# Nanobody designs against SdhE

The target was the FAD assembly factor SdhE from Pseudomonadota.

Target sequence: MLNAEILREAEQRRLAWRCRRGMLELDIVLQRFVSEHFSGLTLAEMEQLDALLELPDNVFWDLVQGVNPQPGMAQSSIILEKLRASRPSAEQEAA

Starting nanobody, numbered sequentially along the chain: EVQLVESGGGVVQPGGSLRLSCVASRIDVGLSTNAWYRQTPGNQRDWLATISIAGTTYYADSVKGRFTVSRDNAKNTVYLQMNSLRPEDTALYYCRDSKHGYWGQGTLVTVSS

Here is the predicted structure of the unmutated complex.
């Protein structure tokens, strides 16, 4: 019998694989995000993360940094807030 | 077993419009993230647009304001409306589904005067 735990675990494994991008800054943020938030993501949040992970690294990183807005930023705001909070020393990067 | 079939490519003049279609079989396009890419000879595939399961859209800067991704779940089809076409838009266009790494065969768009 397939249940919600099996589907959730499979989706989490798929998304975690996708969180390894090869861009150092983004990978640091994604690693912390996975550690801090994956167990608590709703299905809807995982679906929004799925879309962000389909973007090129530079586009995704721009969204995390709050620059170059896209039409979908409002609908993804919860995931983006969590990603921004997972940045190391994020407040020190503002000038 | 899963198939994505792109169509709607052709030859158009600069400033023209085309609508590409990506018809899926054995998956439901409404249950995955869908994206469009293009490729020119000798280059890697360039991302153009993404539409999430909830319908949220994202675009590359090179196509913002000119291209629109959309989806019709009843027809199991993803679309790319391309307006104000330019010679540099000439490429082979592919759709992609996030839940598997399948690429279709692509549909050719040629923009020439």
């Amino acid at each position: 019998m397939l249940n919600a735990e099996i589907l959730r675990e499979a989706e989490q494994r798929r998304l975690a694989w996708r969180c390894r991008r090869g861009m150092l800054e983004l990978d640091i943020v994604l690693q912390r995000f996975v550690s801090e938030h994956f167990s608590g993501l709703t299905l809807a949040e995982m679906e929004q993360l799925d879309a962000l992970l389909e973007l090129p690294d530079n586009v995704f990183w721009d969204l995390v940094q709050g620059v170059n807005p896209q039409p979908g930023m409002a609908q993804s705001s919860i995931i983006l807030e969590k990603l921004r909070a997972s940045r190391p020393s994020a407040e020190q990067e503002a000038a | 077993e899963v198939q994505l079939v792109e169509s709607g490519g052709g030859v158009v003049q600069p400033g023209g419009s085309l609508r590409l279609s990506c018809v899926a079989s054995r998956i439901d396009v409404g249950l995955s993230t869908n994206a469009w890419y293009r490729q020119t000879p000798g280059n890697q595939r360039d991302w153009l647009a993404t539409i999430s399961i909830a319908g949220t859209t994202y675009y590359a800067d090179s196509v913002k304001g000119r291209f629109t991704v959309s989806r019709d779940n009843a027809k199991n089809t993803v679309y790319l409306q391309m307006n104000s076409l330019r010679p540099e838009d000439t490429a082979l266009y592919y759709c992609r589904d996030s839940k598997h790494g399948y690429w279709g065969q692509g549909t050719l768009v040629t923009v020439s005067s």

All structures and outcomes below were computed with a structural model, so they are plausible but unmeasured.

## Y59F and K99R

In the binder's CDR2, Tyr59 made a backbone hydrogen bond to the target's Gln70, while Lys99 in CDR3 only grazed the target's Arg14. When Y59F and K99R were modeled, the complex was stabilized, and this design became the running best.

Phe59 kept the backbone bond, and Arg99 formed a salt bridge with the target's Glu11 while lying against the like-charged Arg14. The binder's Thr56 also gained packing with the target's Gln75, and the binder's Lys64 a hydrogen bond to the target's Pro69 backbone. Reaching Glu11 may have helped, but neither edit was tested alone.

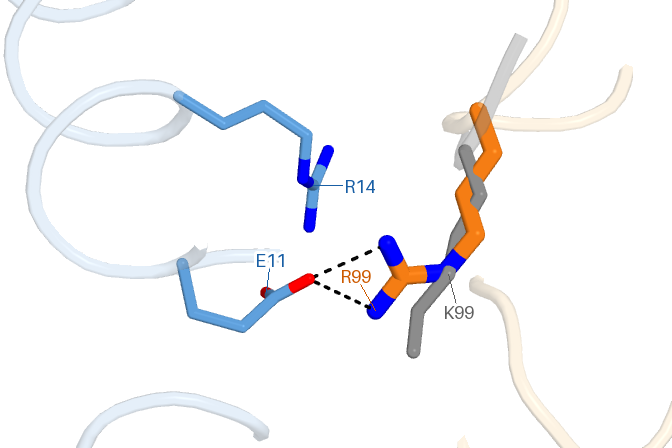
K99R beside the target's Glu11 and Arg14, with the old side chain gray, the new one orange and target residues blue. In every panel, a dashed line is a polar contact in that particular model; only those that persist from model to model count as bonds in the text.

## T50I and Y58N

Both edits lay in CDR2. Thr50 rested on the target's Leu55, and Tyr58 contacted the target's Leu52, Leu55, Leu63 and Gln70 while hydrogen bonding to Ser76. The model suggested that the pair left affinity far lower than before, and it was discarded.

No reliable binding arrangement emerged. A small, polar asparagine probably could not cover the leucines as a ring did, though isoleucine may also have crowded Leu55.

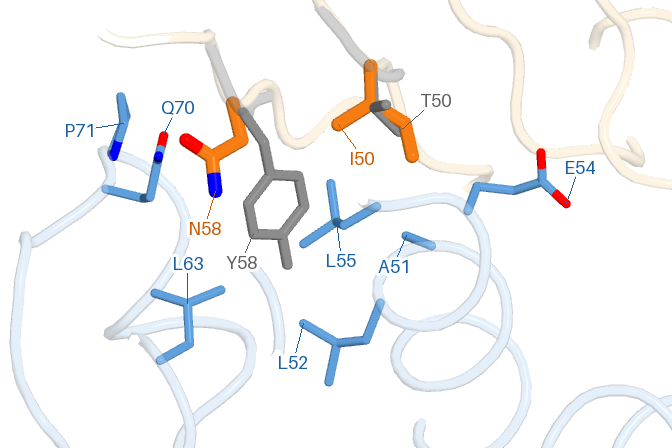
Y58N and T50I overlaid on the earlier pose, near the target's Leu52, Leu55, Leu63 and Gln70.

## T50S and R99S

Serine replaced both Thr50, which touched the target's Leu55, and Arg99, which paired with the target's Glu11. The change seemed to hurt predicted binding badly, so the running best stood.

The model could not place this binder with confidence. Losing a methyl group at Leu55, the reach to Glu11, or both could have been responsible.

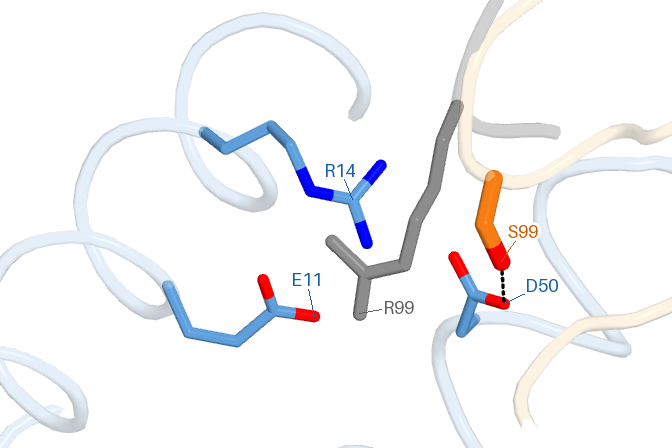
R99S with the target's Glu11, Arg14 and Asp50.

## H100Y

His100 in CDR3 had no consistent contact with the target. In the H100Y variant, predicted recognition was about the same, and His100 was retained.

Tyrosine found no steady partner either, suggesting that this position contributed little to the interface.

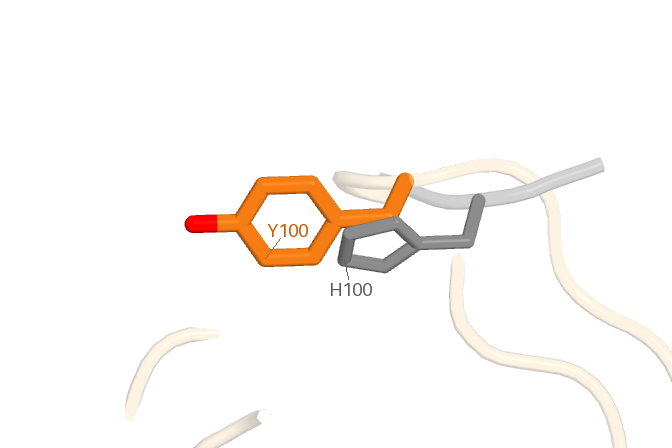
H100Y, with no target residue near enough to draw.

## I53V

Ile53 in CDR2 lay against the target's Glu47. When I53V was modeled, the complex was stabilized, and the edit joined the running best.

Valine, one carbon smaller, still touched Glu47, while the binder's Arg99 stopped packing against the target's Arg14. The smaller branched side chain may have fitted more comfortably, but the contacts did not clearly explain the gain.

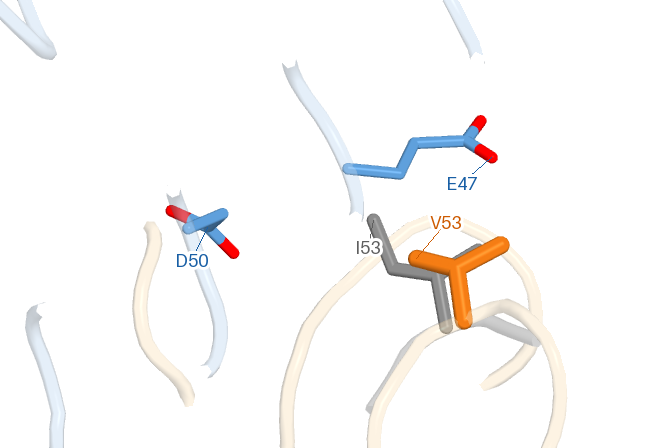
I53V with the target's Glu47 and Asp50.

## S98H

Ser98 in CDR3 made a backbone hydrogen bond to the target's Arg14, hydrogen bonded to Asp50 and leaned on Glu54. The model suggested that S98H left affinity much lower, and serine was kept.

His98 bonded to Arg14 and touched Glu54 but lost Asp50. The binder's Thr33 also lost its bond to the target's Ala51 backbone, and the salt bridge from Arg99 to the target's Glu11 broke. The ring was probably too bulky for this polar site.

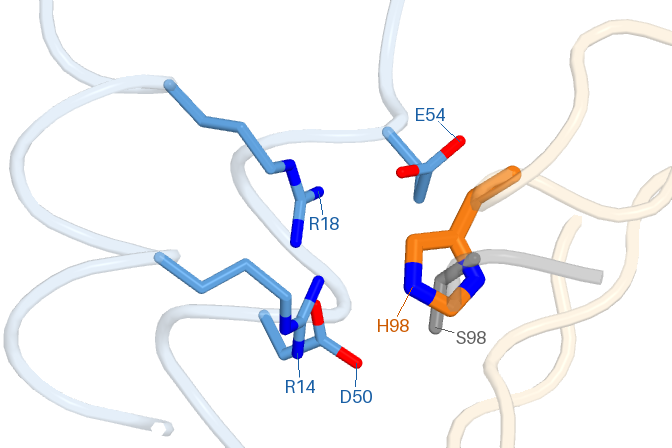
S98H with the target's Arg14, Arg18, Asp50 and Glu54.

## Y58F and R99H

The binder's Tyr58 covered the target's leucine patch and bonded to Ser76, while Arg99 bridged to the target's Glu11 close to the positive Arg14. The double change seemed to help predicted binding, and both edits were carried forward.

Phe58 gave up the Ser76 bond, kept the leucines and Gln70, and added the target's Ala51 and Met73. His99 hydrogen bonded to Glu11 and Arg14 and packed against the latter. A ring without a hydroxyl may have suited the greasy patch, and a largely neutral histidine may have eased charge repulsion. Their shares could not be separated.

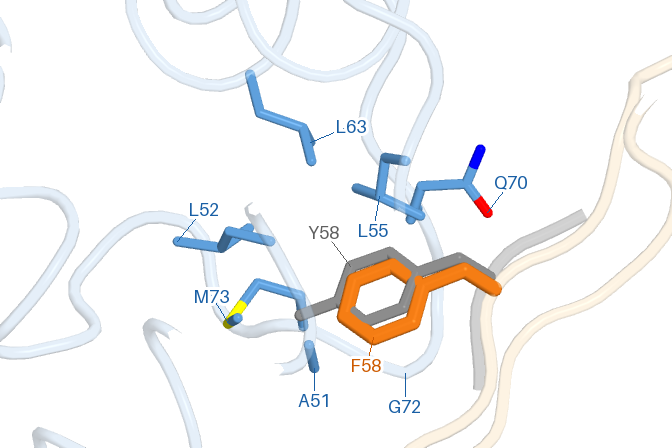
Y58F with the target's Ala51, Leu52, Leu55, Leu63, Gln70 and Met73.

## S52D and F58I

Ser52 in CDR2 only brushed the target's Ala51, whereas Phe58 spread across the hydrophobic patch. In the variant with both edits, predicted recognition was far poorer, and neither was adopted.

No dependable pose was found. Isoleucine is hydrophobic but lacks a ring's broad face, and Asp52 brought negative charge toward an acidic target helix. Either could have mattered.

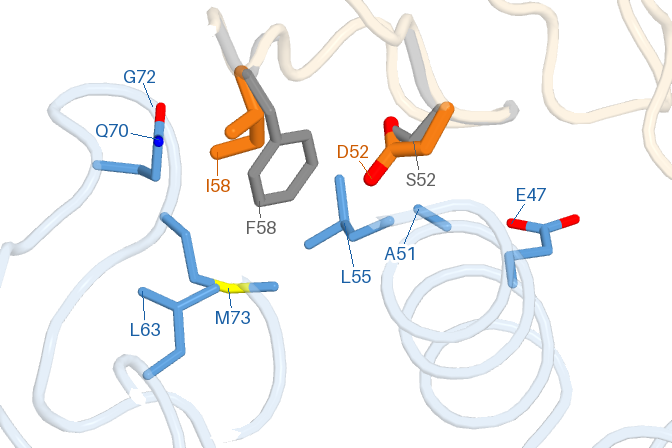
F58I and S52D overlaid on the earlier pose, near the target's Glu47, Ala51, Leu55, Leu63 and Met73.

## S98K

The binder's Ser98, between the target's Arg14, Asp50 and Glu54, became lysine. When this edit was modeled, the complex was strongly destabilized, leaving the running best unchanged.

The binder's placement was uncertain. Despite the nearby acids, lysine was probably too long, and Arg14 may have repelled it.

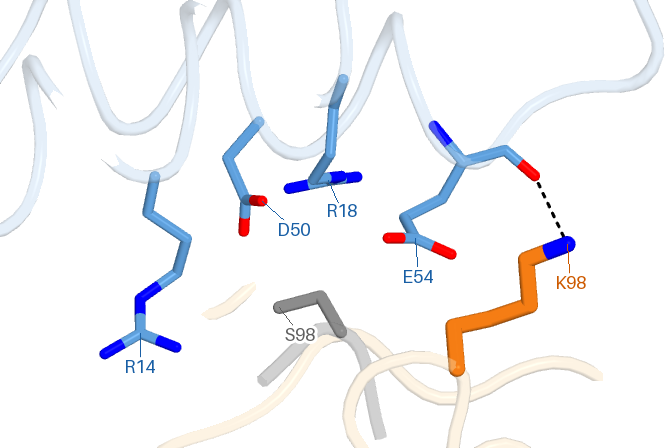
S98K with the target's Arg14, Arg18, Asp50 and Glu54.

## S98N and H99L

In CDR3, Ser98 bonded to the target's Asp50 and Arg14, and His99 to its Glu11 and Arg14. The model suggested that these edits left affinity far below that of the running best, and both were dropped.

There was no trustworthy pose to inspect. Leucine's side chain cannot hydrogen bond, and asparagine is larger than serine, so either may have disrupted this polar network.

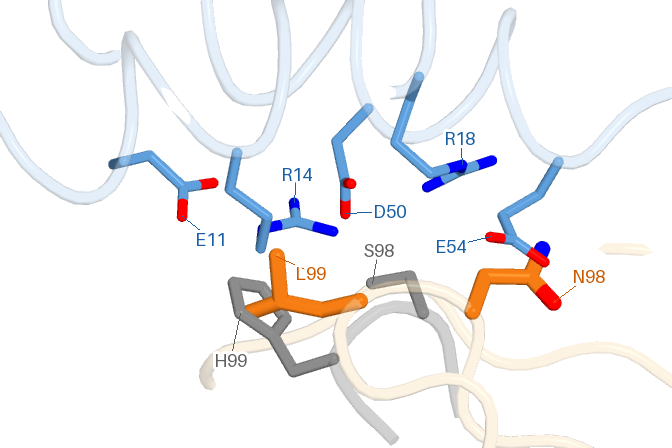
S98N and H99L overlaid on the earlier pose, near the target's Glu11, Arg14, Asp50 and Glu54.

## S98F

Phenylalanine replaced the binder's Ser98, the hydrogen bond partner of the target's Asp50. The change seemed to hurt severely in the model and was not kept.

The prediction settled on no clear complex. A large nonpolar ring was presumably a poor match for a tight, charged site.

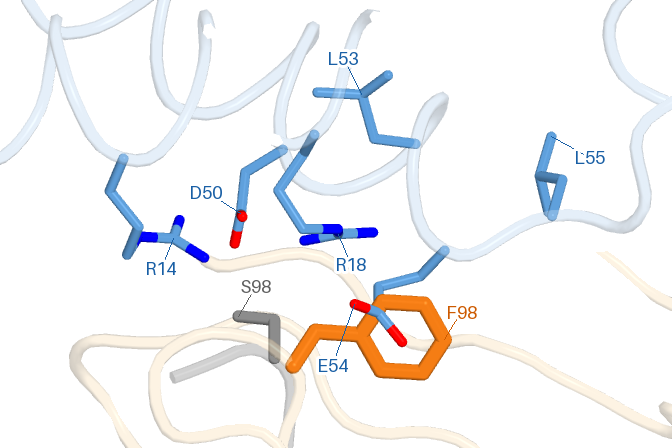
S98F overlaid on the earlier pose, near the target's Arg14, Arg18, Asp50 and Glu54.

## V53S and F58Y

The binder's Val53 touched the target's Glu47, and Phe58 sat on the leucine patch. In this variant, predicted recognition was poorer, so the running best stayed.

Ser53 hardly reached Glu47. Tyr58 regained the bond to the target's Ser76 and touched Gly72, but lost Ala51 and Met73. Reduced nonpolar packing at either position may have outweighed the recovered bond.

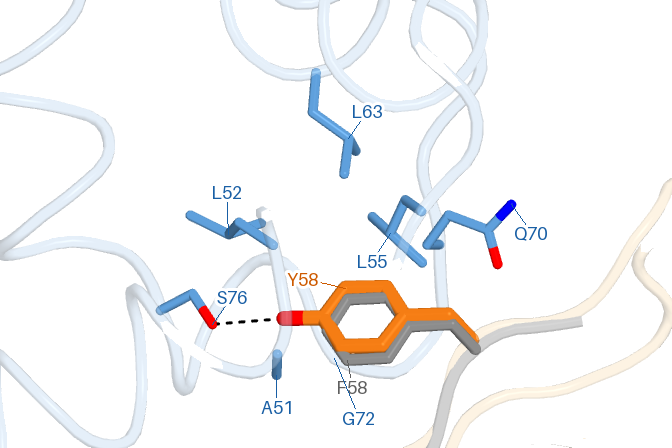
F58Y with the target's Ala51, Leu52, Leu55, Leu63, Gly72 and Ser76.

## R96H and S98A

Arg96 in CDR3 formed a salt bridge with the target's Glu54, and Ser98 bonded to the target's Arg14 and Asp50. When R96H and S98A were modeled, the complex was greatly destabilized, and the design was set aside.

His96 scarcely met Glu54, and Ala98 kept only its packing there. The binder's Thr33 lost packing and a backbone bond with Asp50, along with its bond to the target's Ala51. New CDR2 contacts with the target's Gly72 and Gln75 apparently could not offset the lost polar anchors.

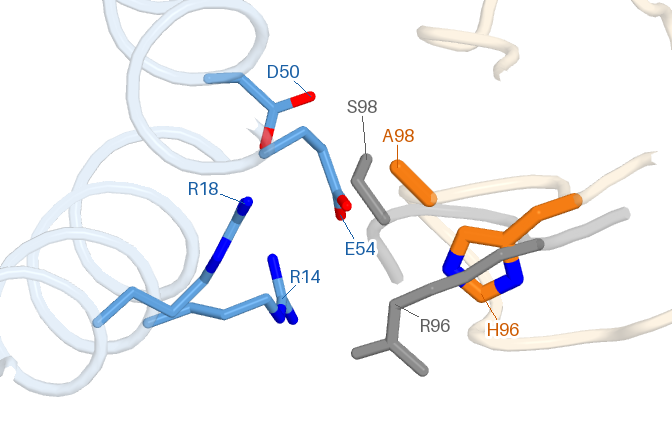
S98A and R96H with the target's Arg14, Arg18, Asp50 and Glu54.

## F58H

The binder's Phe58 contacted the target's Ala51, Leu52, Leu55, Leu63, Gln70 and Met73. The model suggested that F58H left affinity far lower, and phenylalanine remained.

No convincing pose resulted. This single edit implied that a ring alone was insufficient, histidine probably being too polar or too small for the patch.

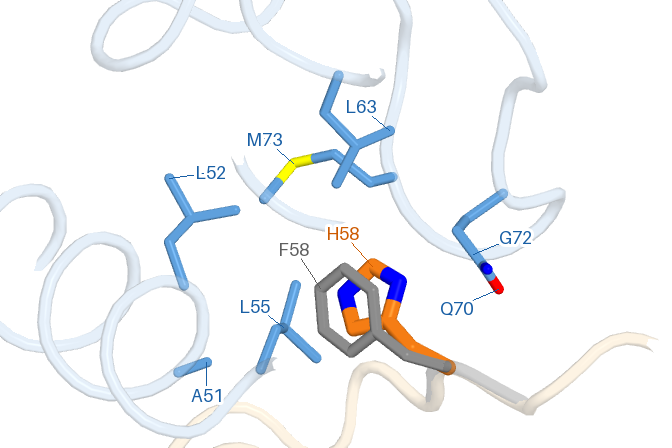
F58H overlaid on the earlier pose, near the target's Leu52, Leu55, Leu63 and Met73.

## F58Y and H99L

This design altered the binder's Phe58 on the hydrophobic patch and His99, which bonded to the target's Glu11 and Arg14. The change seemed to hurt predicted binding greatly and was rejected.

Tyr58 kept most of the packing but lost the target's Ala51. Leu99 touched Arg14 with neither hydrogen bond. The milder loss in the other F58Y design pointed toward those missing bonds, although H99L was never isolated.

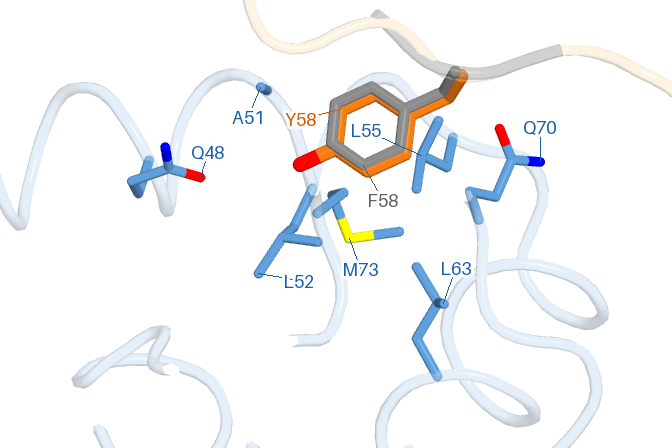
F58Y with the target's Ala51, Leu52, Leu55, Leu63, Gln70 and Met73.

## T56S and H99R

Thr56 in CDR2 rested on the target's Gly72, and His99 linked the target's Glu11 and Arg14. In the variant with both edits, predicted recognition was poorer, and the running best was retained.

Ser56 kept Gly72 and added packing and a hydrogen bond with the target's Gln75, while the binder's Phe58 also reached Gly72. Arg99 restored the Glu11 salt bridge but again put positive charge beside Arg14. That repulsion or threonine's lost methyl may have outweighed the added contacts.

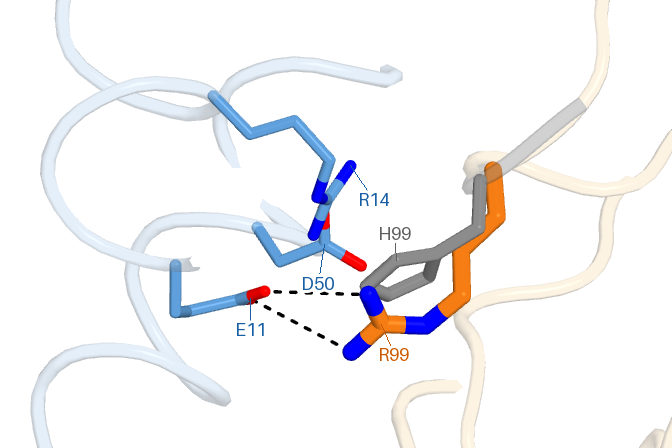
H99R with the target's Glu11, Arg14 and Asp50.

## I53V, Y58F, Y59F and K99H together

The overall best design carried these edits, with position 99 reaching histidine by way of arginine. It was predicted to bind far better than the starting nanobody, with a confidently modeled interface.

Final sequence: EVQLVESGGGVVQPGGSLRLSCVASRIDVGLSTNAWYRQTPGNQRDWLATISVAGTTFFADSVKGRFTVSRDNAKNTVYLQMNSLRPEDTALYYCRDSHHGYWGQGTLVTVSS

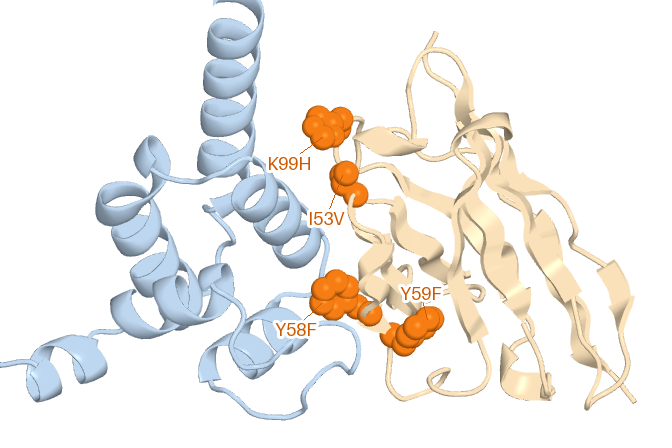
The whole final complex, with the target pale blue, the binder pale orange and side chains that differ from the start as orange spheres.

## What SdhE wants from a binder

The predictions favored a nonpolar aromatic ring at binder position 58, covering the target's Leu52, Leu55, Leu63 and Met73. The binder's Trp47 and Thr50 added packing on Leu55, and valine was preferred to isoleucine at binder position 53.

On the target's charged surface, they favored Arg96 paired with Glu54, a small Ser98 bonded to Asp50, and His99 bonded to both Glu11 and Arg14. Thr33 in CDR1, never edited, also held the target's Asp50 and Ala51. Binder position 59 bonded through its backbone, and position 100 tolerated tyrosine.

The clearest things to avoid were bulk at binder position 98 and a smaller, polar residue at 58. Paired edits also argued, less directly, against shortening Arg96 or giving position 99 a side chain unable to bond with the target's Glu11.